# Redesigning a nanobody against a bacterial MIP18 family-like protein

The target is a bacterial MIP18 family-like domain-containing protein, possibly just one domain of it: MDAIMKKKLQSVLERVKDPETNLAISELGLVERFRYHPAQNKLSVFLNPVRPGKVCCSIISSLLLSSTLKDLMNELHKEFPDLYLERAQ

The starting nanobody, numbered sequentially along the chain: QVQLQESGGGLVQAGGSLRLSCAASGGTVELEQMAWFRQAPGKAREFAAGILLFTGATDYEDSVKGRFTISRDNAKNTMYLQMNSLKPEDTAVYYCAATSDLPVKPGTKPEEFDYWGKGTQVTVSS

In silico complex, binder last:
Amino acid sequence: MDAIMKKKLQSVLERVKDPETNLAISELGLVERFRYHPAQNKLSVFLNPVRPGKVCCSIISSLLLSSTLKDLMNELHKEFPDLYLERAQ
Amino acid sequence: QVQLQESGGGLVQAGGSLRLSCAASGGTVELEQMAWFRQAPGKAREFAAGILLFTGATDYEDSVKGRFTISRDNAKNTMYLQMNSLKPEDTAVYYCAATSDLPVKPGTKPEEFDYWGKGTQVTVSS
């Protein structure tokens, strides 16, 4: 993974925010790590379901996480239109 | 295939120092983080120290903070663990670990690392 790709990933993690808390992905702890597969031109996004500092209604939180995750994947696609993006746990 | 080889383990008296080395070889994949784990007899393998290779950021388990220092050679193929003020509870097999995954935060869990060394024994006598 080259330095340009790493900087783009960091930028996405900082600019994608949960609309309820206004916390960035990096602050929510939503993403654990990225795995780049050069032979398949694929980026795997490993998720962490634990959210530090967030309290309240699990049903509402699950819907917000789903929306925030969708925003994350859309922003990753914008930065890397030629990559196959996948979610992993 | 990335291969990791630890060295520098041994027997030392309490209060002493050791320097562990981990040489990485054989891979074409760029490594993104490296770490030291340790396993005491009858216990699970536990995180000791880690380094993110892109930023140089380090992290330490609380019981070793201030006594252990993780570092990497500028040539990128060898990681070190300087262990000072050693205690009998530091006795363990020390494992070098590495991954080509880019973490958001320094990884502390064994499942976050793809490549492992065979381990080197550190024994601290009182």

Every structure and outcome here is a computed prediction, and none has been measured in the lab.

Variant 1. Phe54→Val alters a CDR2 residue of the binder that rests against the target's helical Ala3, Lys6 and Lys7. Versus the running best, for now the starting design, it is predicted to bind far worse. The model finds no reliable way to seat it on the target. Valine is probably too short to replace a ring lying across the hydrocarbon stems of the lysines.

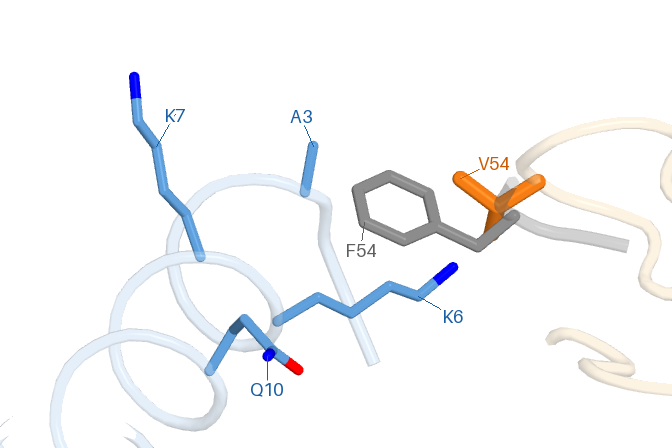
Phe54→Val beside target Ala3, Lys6, Lys7 and Gln10, with the old side chain gray, the new one orange and target residues blue. Throughout, dashed lines are the polar contacts of just the one model drawn; the text goes by what most predictions agree on, which may be fewer bonds.

Variant 2. The binder is changed by Val104→Arg in CDR3, where valine touches target Leu13, Val31 and Glu32 and shares a backbone hydrogen bond with that glutamate. What follows for predicted binding is severe impairment, with no trustworthy bound structure. A long, charged side chain likely fits badly in a small, largely greasy site, even with an acid nearby.

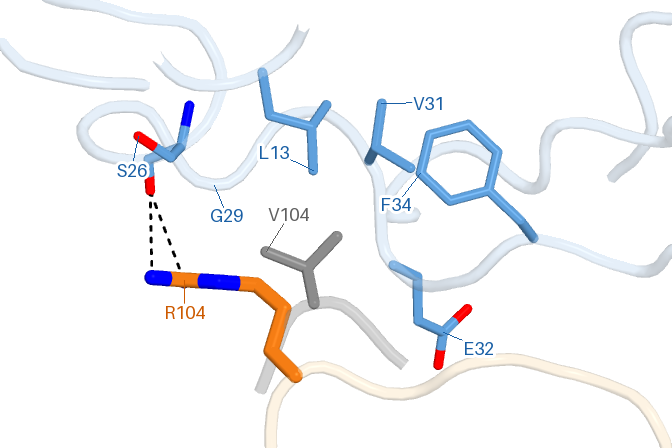
Val104→Arg among target Leu13, Ser26, Val31, Glu32 and Phe34.

Variant 3. Glu32→Asp shortens the binder's own Glu32, a CDR1 residue that forms a salt bridge with target Lys6. In this model, the substitution appears to leave the binder much worse at binding the target, and its placement becomes uncertain. Aspartate keeps the charge but is one carbon shorter, so reach may matter here.

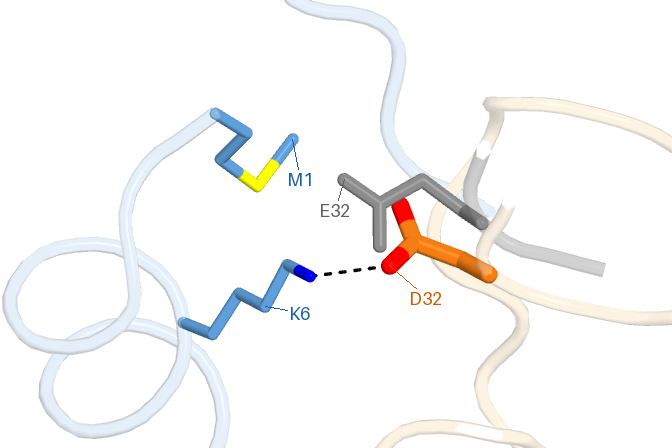
Binder Glu32→Asp near target Met1 and Lys6.

Variant 4. Phe54→Leu replaces the ring that leans on target Ala3, Lys6 and Lys7. Within the binder, this change sharply decreases predicted affinity for the target, and no convincing complex emerges. Leucine is larger than valine and still hydrophobic, which suggests that the flat aromatic face is what both lack.

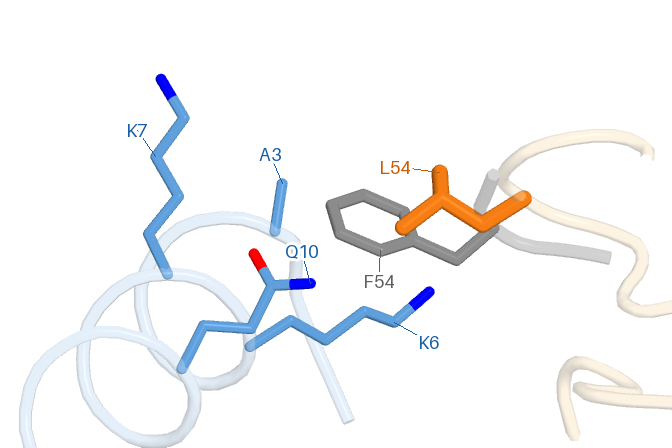
Phe54→Leu beside target Ala3, Lys6, Lys7 and Gln10.

Variant 5. In CDR3, the binder's Leu102 contacts target Met1 and Lys6 and makes a backbone hydrogen bond to Phe34. Leu102→Phe: a better binder, by prediction. The ring keeps those interactions and adds packing against target Leu9, Gln10 and Phe34, while binder Val104 picks up target Ser26. Phenylalanine seems to fill space between the target's helix and strand that leucine leaves open. This variant becomes the running best.

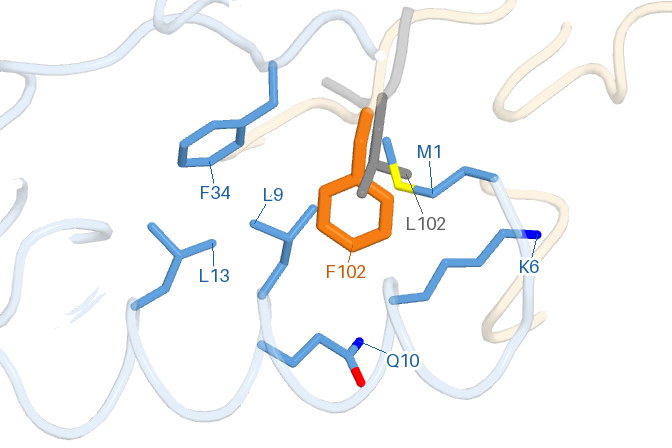
Leu102→Phe among target Met1, Lys6, Leu9, Gln10, Leu13 and Phe34.

Variant 6. Val104→Ile adds a carbon to the binder residue now nestled against target Leu13, Ser26, Val31 and Glu32. Bottom line on this substitution: poorer predicted binding. Isoleucine holds all those contacts, retains the backbone hydrogen bond and even reaches target Phe34, so no lost interaction explains the drop. The site may already be full with valine.

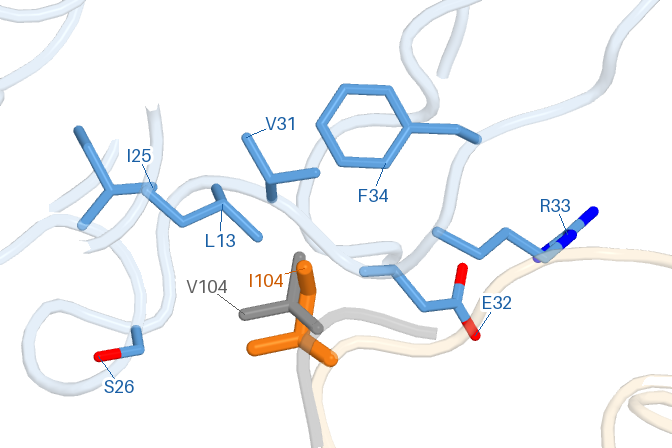
Val104→Ile among target Leu13, Ser26, Val31, Glu32 and Phe34.

Variant 7. Pro103→Val changes a CDR3 residue that only grazes target Glu32 and Arg33. Versus the running best, it binds about equally well in the model, and proline stays. Valine is just as loosely engaged, but its neighbors shift. Binder Phe102 reaches target Leu13, and binder Lys105 gains packing and a backbone hydrogen bond with target Glu32. Meanwhile, binder Glu32 and Phe54 stop packing against target Lys6. The gains and losses plausibly cancel.

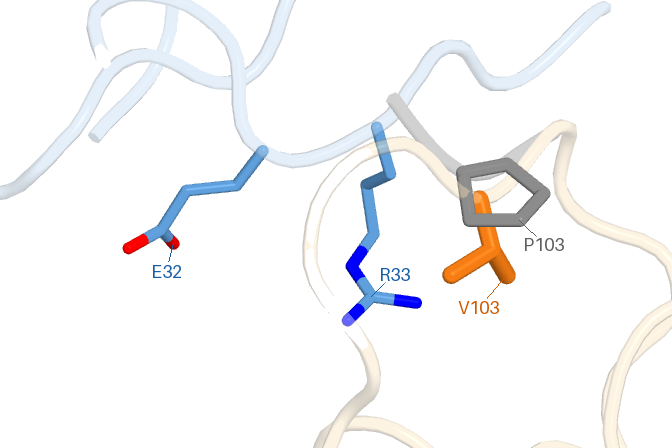
Pro103→Val next to target Glu32 and Arg33.

Variant 8. The binder is changed by Asp101→Val, at a CDR3 position that lies against Arg33 and Arg35 on the target's strand and forms salt bridges with both. What follows is a large predicted impairment of binding, and the model cannot settle on a complex. Valine has no charge to offer the arginines, which is the likely cause.

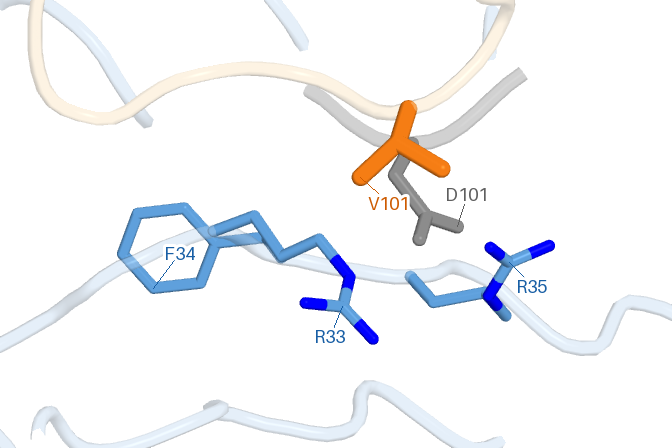
Asp101→Val facing target Arg33, Phe34 and Arg35.

Variant 9. Phe102→Trp enlarges the binder ring that sits among target Met1, Lys6, Leu9, Gln10 and Phe34. In this model, it appears to leave the binder far worse at binding the target, without a dependable docked structure. The pocket that accepts phenylalanine may be too tight, or the wrong shape, for a double ring.

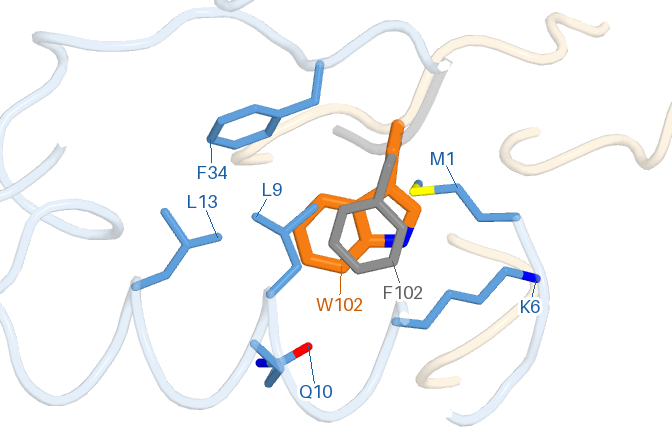
Phe102→Trp among target Met1, Lys6, Leu9, Gln10, Leu13 and Phe34.

Variant 10. Glu112→Tyr replaces a CDR3 acid that sits close to another negative charge, the target's Glu32. Within the binder, this change does not appreciably alter predicted affinity. Tyrosine removes the like-charge pairing, lies against the target glutamate and hydrogen-bonds to it. These neutral contacts apparently add too little to matter, and the substitution is not kept.

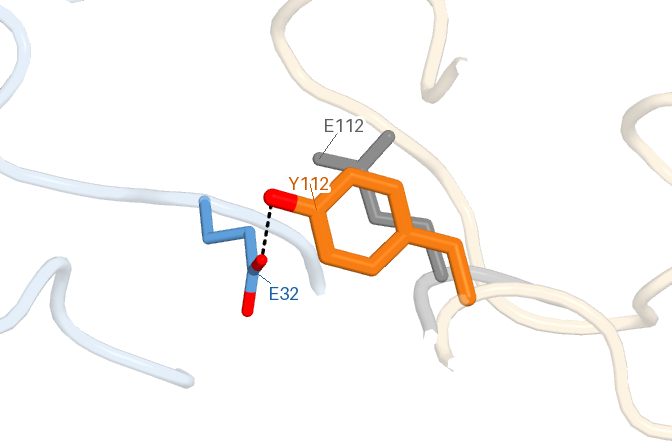
Glu112→Tyr next to target Glu32.

Variant 11. The binder's Glu112, still facing the like charge of target Glu32, is swapped for a basic residue. Glu112→Arg: a better binder, according to the model. Arginine forms a salt bridge with target Glu32 and packs against both it and Arg33, although this puts its positive charge near that of Arg33. Given the tyrosine result, the benefit probably comes from creating an attraction as well as removing a repulsion. Arg112 joins Phe102 in the running best.

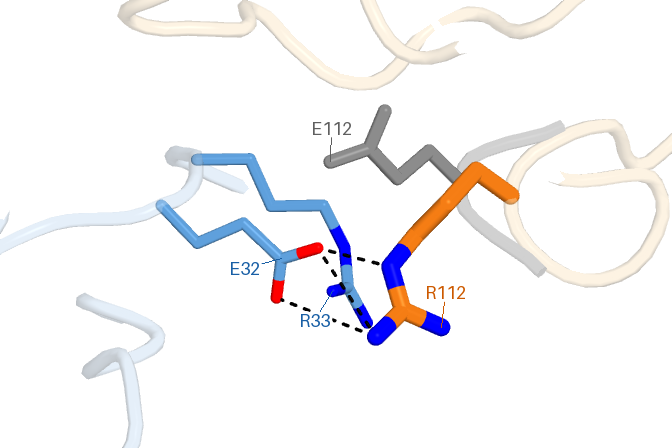
Glu112→Arg next to target Glu32 and Arg33.

Variant 12. Leu52→Ala trims a CDR2 residue of the binder that has no lasting contact with the target. Bottom line on this substitution: improved predicted binding. Alanine makes no steady contact either, so the interface does not explain the gain. An indirect effect on how the binder's loops settle is possible. Ala52 is carried forward with Phe102 and Arg112.

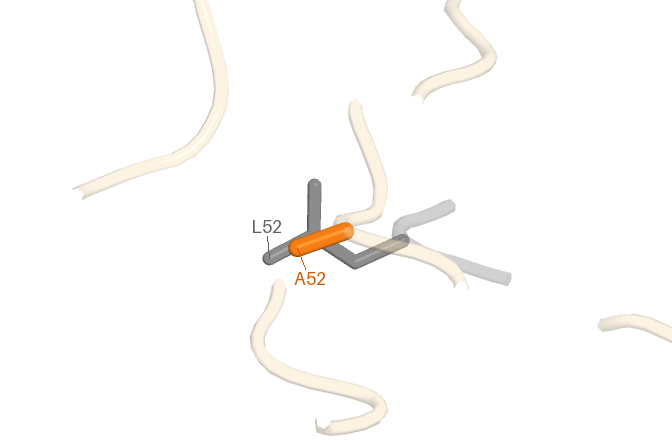
Leu52→Ala, with no target residue close enough to be drawn.

Variant 13. Pro106→Val alters a CDR3 position that also makes no consistent contact with the target. Versus the running best, it is expected to bind about equally well. Valine stays clear of the target too, and the loop seems not to depend on proline's rigidity here. The running best is unchanged.

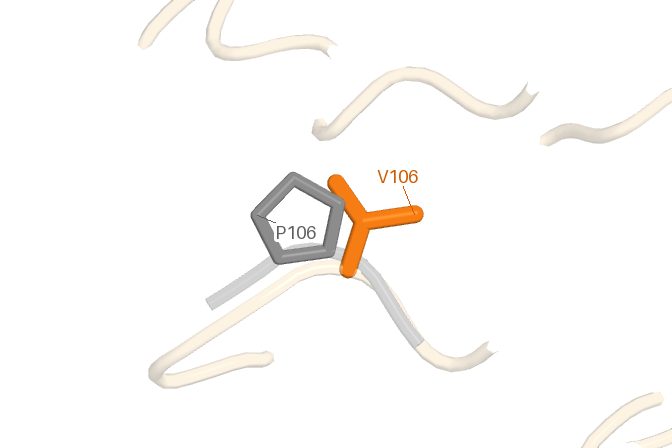
Pro106→Val, with no target residue near enough to appear.

Variant 14. The binder is changed by Phe102→Glu, where the ring in the current design touches target Met1, Lys6, Leu9 and Phe34. What follows for computed binding is heavy impairment, and no credible binding arrangement is found. Target Lys6 might look like a partner for an acid, but the pocket is largely hydrophobic. Glutamate likely gives up the ring's packing and pays a price for burying its charge.

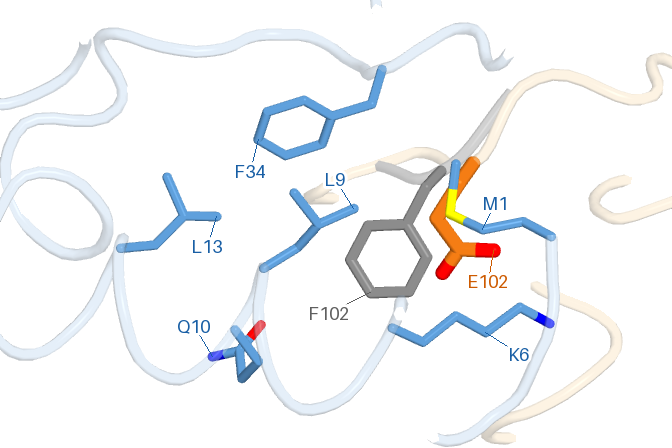
Phe102→Glu among target Met1, Lys6, Leu9, Gln10, Leu13 and Phe34.

Variant 15. Val104→Trp puts the largest side chain where the binder's valine meets target Leu13, Ser26, Val31 and Glu32. In this model, it appears to leave the binder much worse at binding the target, with no reliable placement. Together with arginine and isoleucine, this points to a size limit: even one extra carbon hurts, and the much larger residues hurt more.

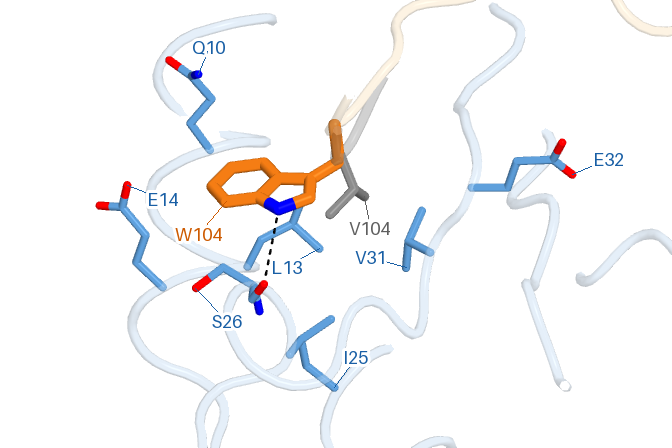
Val104→Trp among target Gln10, Leu13, Ser26, Val31 and Glu32.

Variant 16. Phe54→Trp expands the CDR2 ring, which in the running best lies on target Lys6 and Lys7. Within the binder, this change leaves predicted affinity about where it was, so phenylalanine is retained. Tryptophan covers both lysines and also touches target Ala3. Set against valine and leucine, it supports the idea that this surface wants an aromatic face and has room for a bigger one.

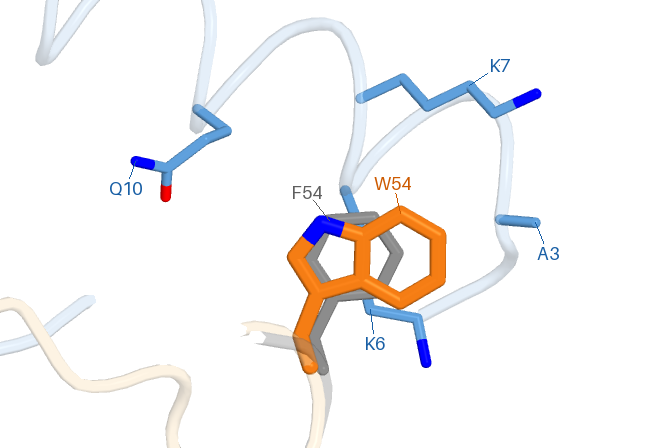
Phe54→Trp beside target Ala3, Lys6, Lys7 and Gln10.

Variant 17. The binder's Pro103, in light contact with target Glu32 and Arg33, takes a larger branched side chain. Pro103→Ile: a far worse binder, as modelled. Isoleucine presses more firmly on both residues, binder Phe54 gains target Ala3, and binder Val104 gains target Gln10. However, Val104 loses target Ser26 and Val31, along with its backbone hydrogen bond to target Glu32. Since valine is tolerated at 103, the extra bulk probably levers the neighboring residue out of its seat.

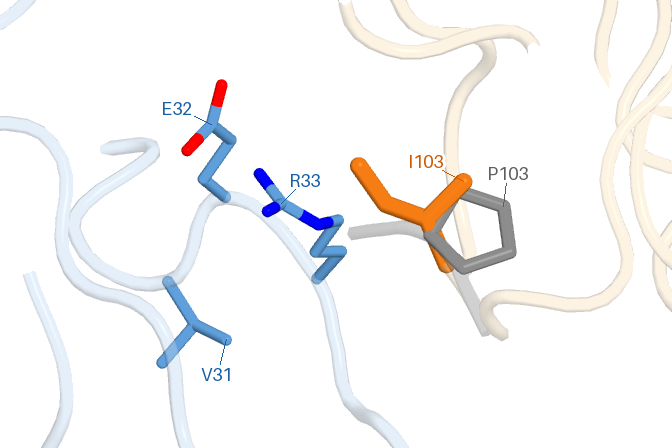
Pro103→Ile next to target Val31, Glu32 and Arg33.

Variant 18. Phe102→Trp returns, now in a binder carrying Ala52 and Arg112, where phenylalanine contacts target Met1, Lys6, Leu9 and Phe34. Bottom line on this substitution: much poorer predicted binding. This time a complex is modelled. Tryptophan keeps the backbone hydrogen bond to target Phe34 and touches Met1, Leu9 and Gln10, but no longer packs against Lys6 or Phe34. The larger ring seems unable to sit where phenylalanine does.

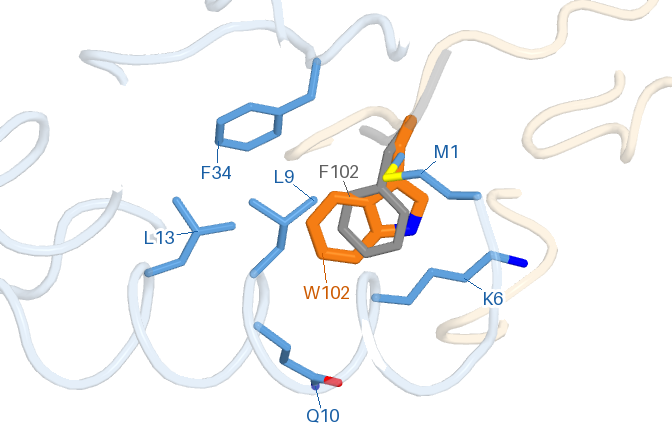
Phe102→Trp among target Met1, Lys6, Leu9, Gln10, Leu13 and Phe34.

The best design overall is variant 12, which carries Leu52→Ala + Leu102→Phe + Glu112→Arg. It is predicted to bind far better than the starting nanobody, with a confidently modelled interface.

Its sequence is: QVQLQESGGGLVQAGGSLRLSCAASGGTVELEQMAWFRQAPGKAREFAAGIALFTGATDYEDSVKGRFTISRDNAKNTMYLQMNSLKPEDTAVYYCAATSDFPVKPGTKPERFDYWGKGTQVTVSS

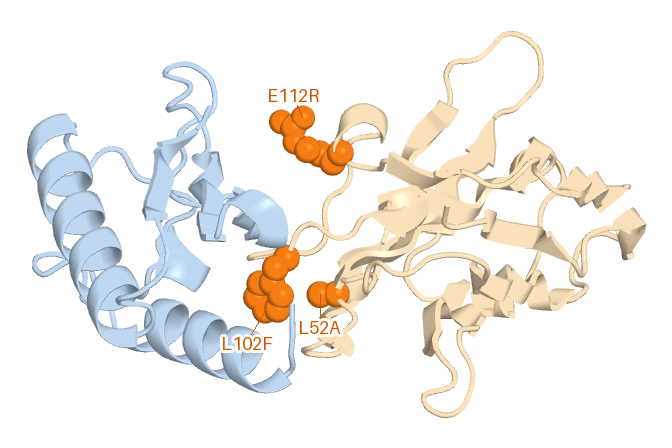
The whole final complex, with the target pale blue, the binder pale orange and the side chains that differ from the start as orange spheres.

So what does this target want from a binder? The predictions favor a CDR3 that lies along the target's strand, held by backbone hydrogen bonds from binder position 102 to target Phe34 and from 104 to target Glu32. Those positions need closely fitted hydrophobic side chains: phenylalanine at 102, against target Met1, Lys6, Leu9 and Phe34, and valine at 104, against target Leu13, Ser26 and Val31. Between them, proline or valine suits 103.

Around that core, the predictions favor complementary charges. Binder Asp101 pairs with target Arg33 and Arg35, binder Arg112 with target Glu32, and binder Glu30 and Glu32 with target Lys6, though Glu30 is never varied. Binder position 54 does best with an aromatic ring over target Lys6 and Lys7. Away from the interface, alanine is preferred to leucine at 52, and 106 accepts proline or valine. Binder Lys109 remains near the like charge of target Arg51, with an untested effect.

The model disfavors charge or extra bulk at binder positions 102 and 104, isoleucine at 103, valine or leucine at 54, losing the acid at 101 and shortening the acid at 32. Added contacts alone are a poor guide here: the predictions favor side chains that fit their site while leaving the backbone hydrogen bonds in place.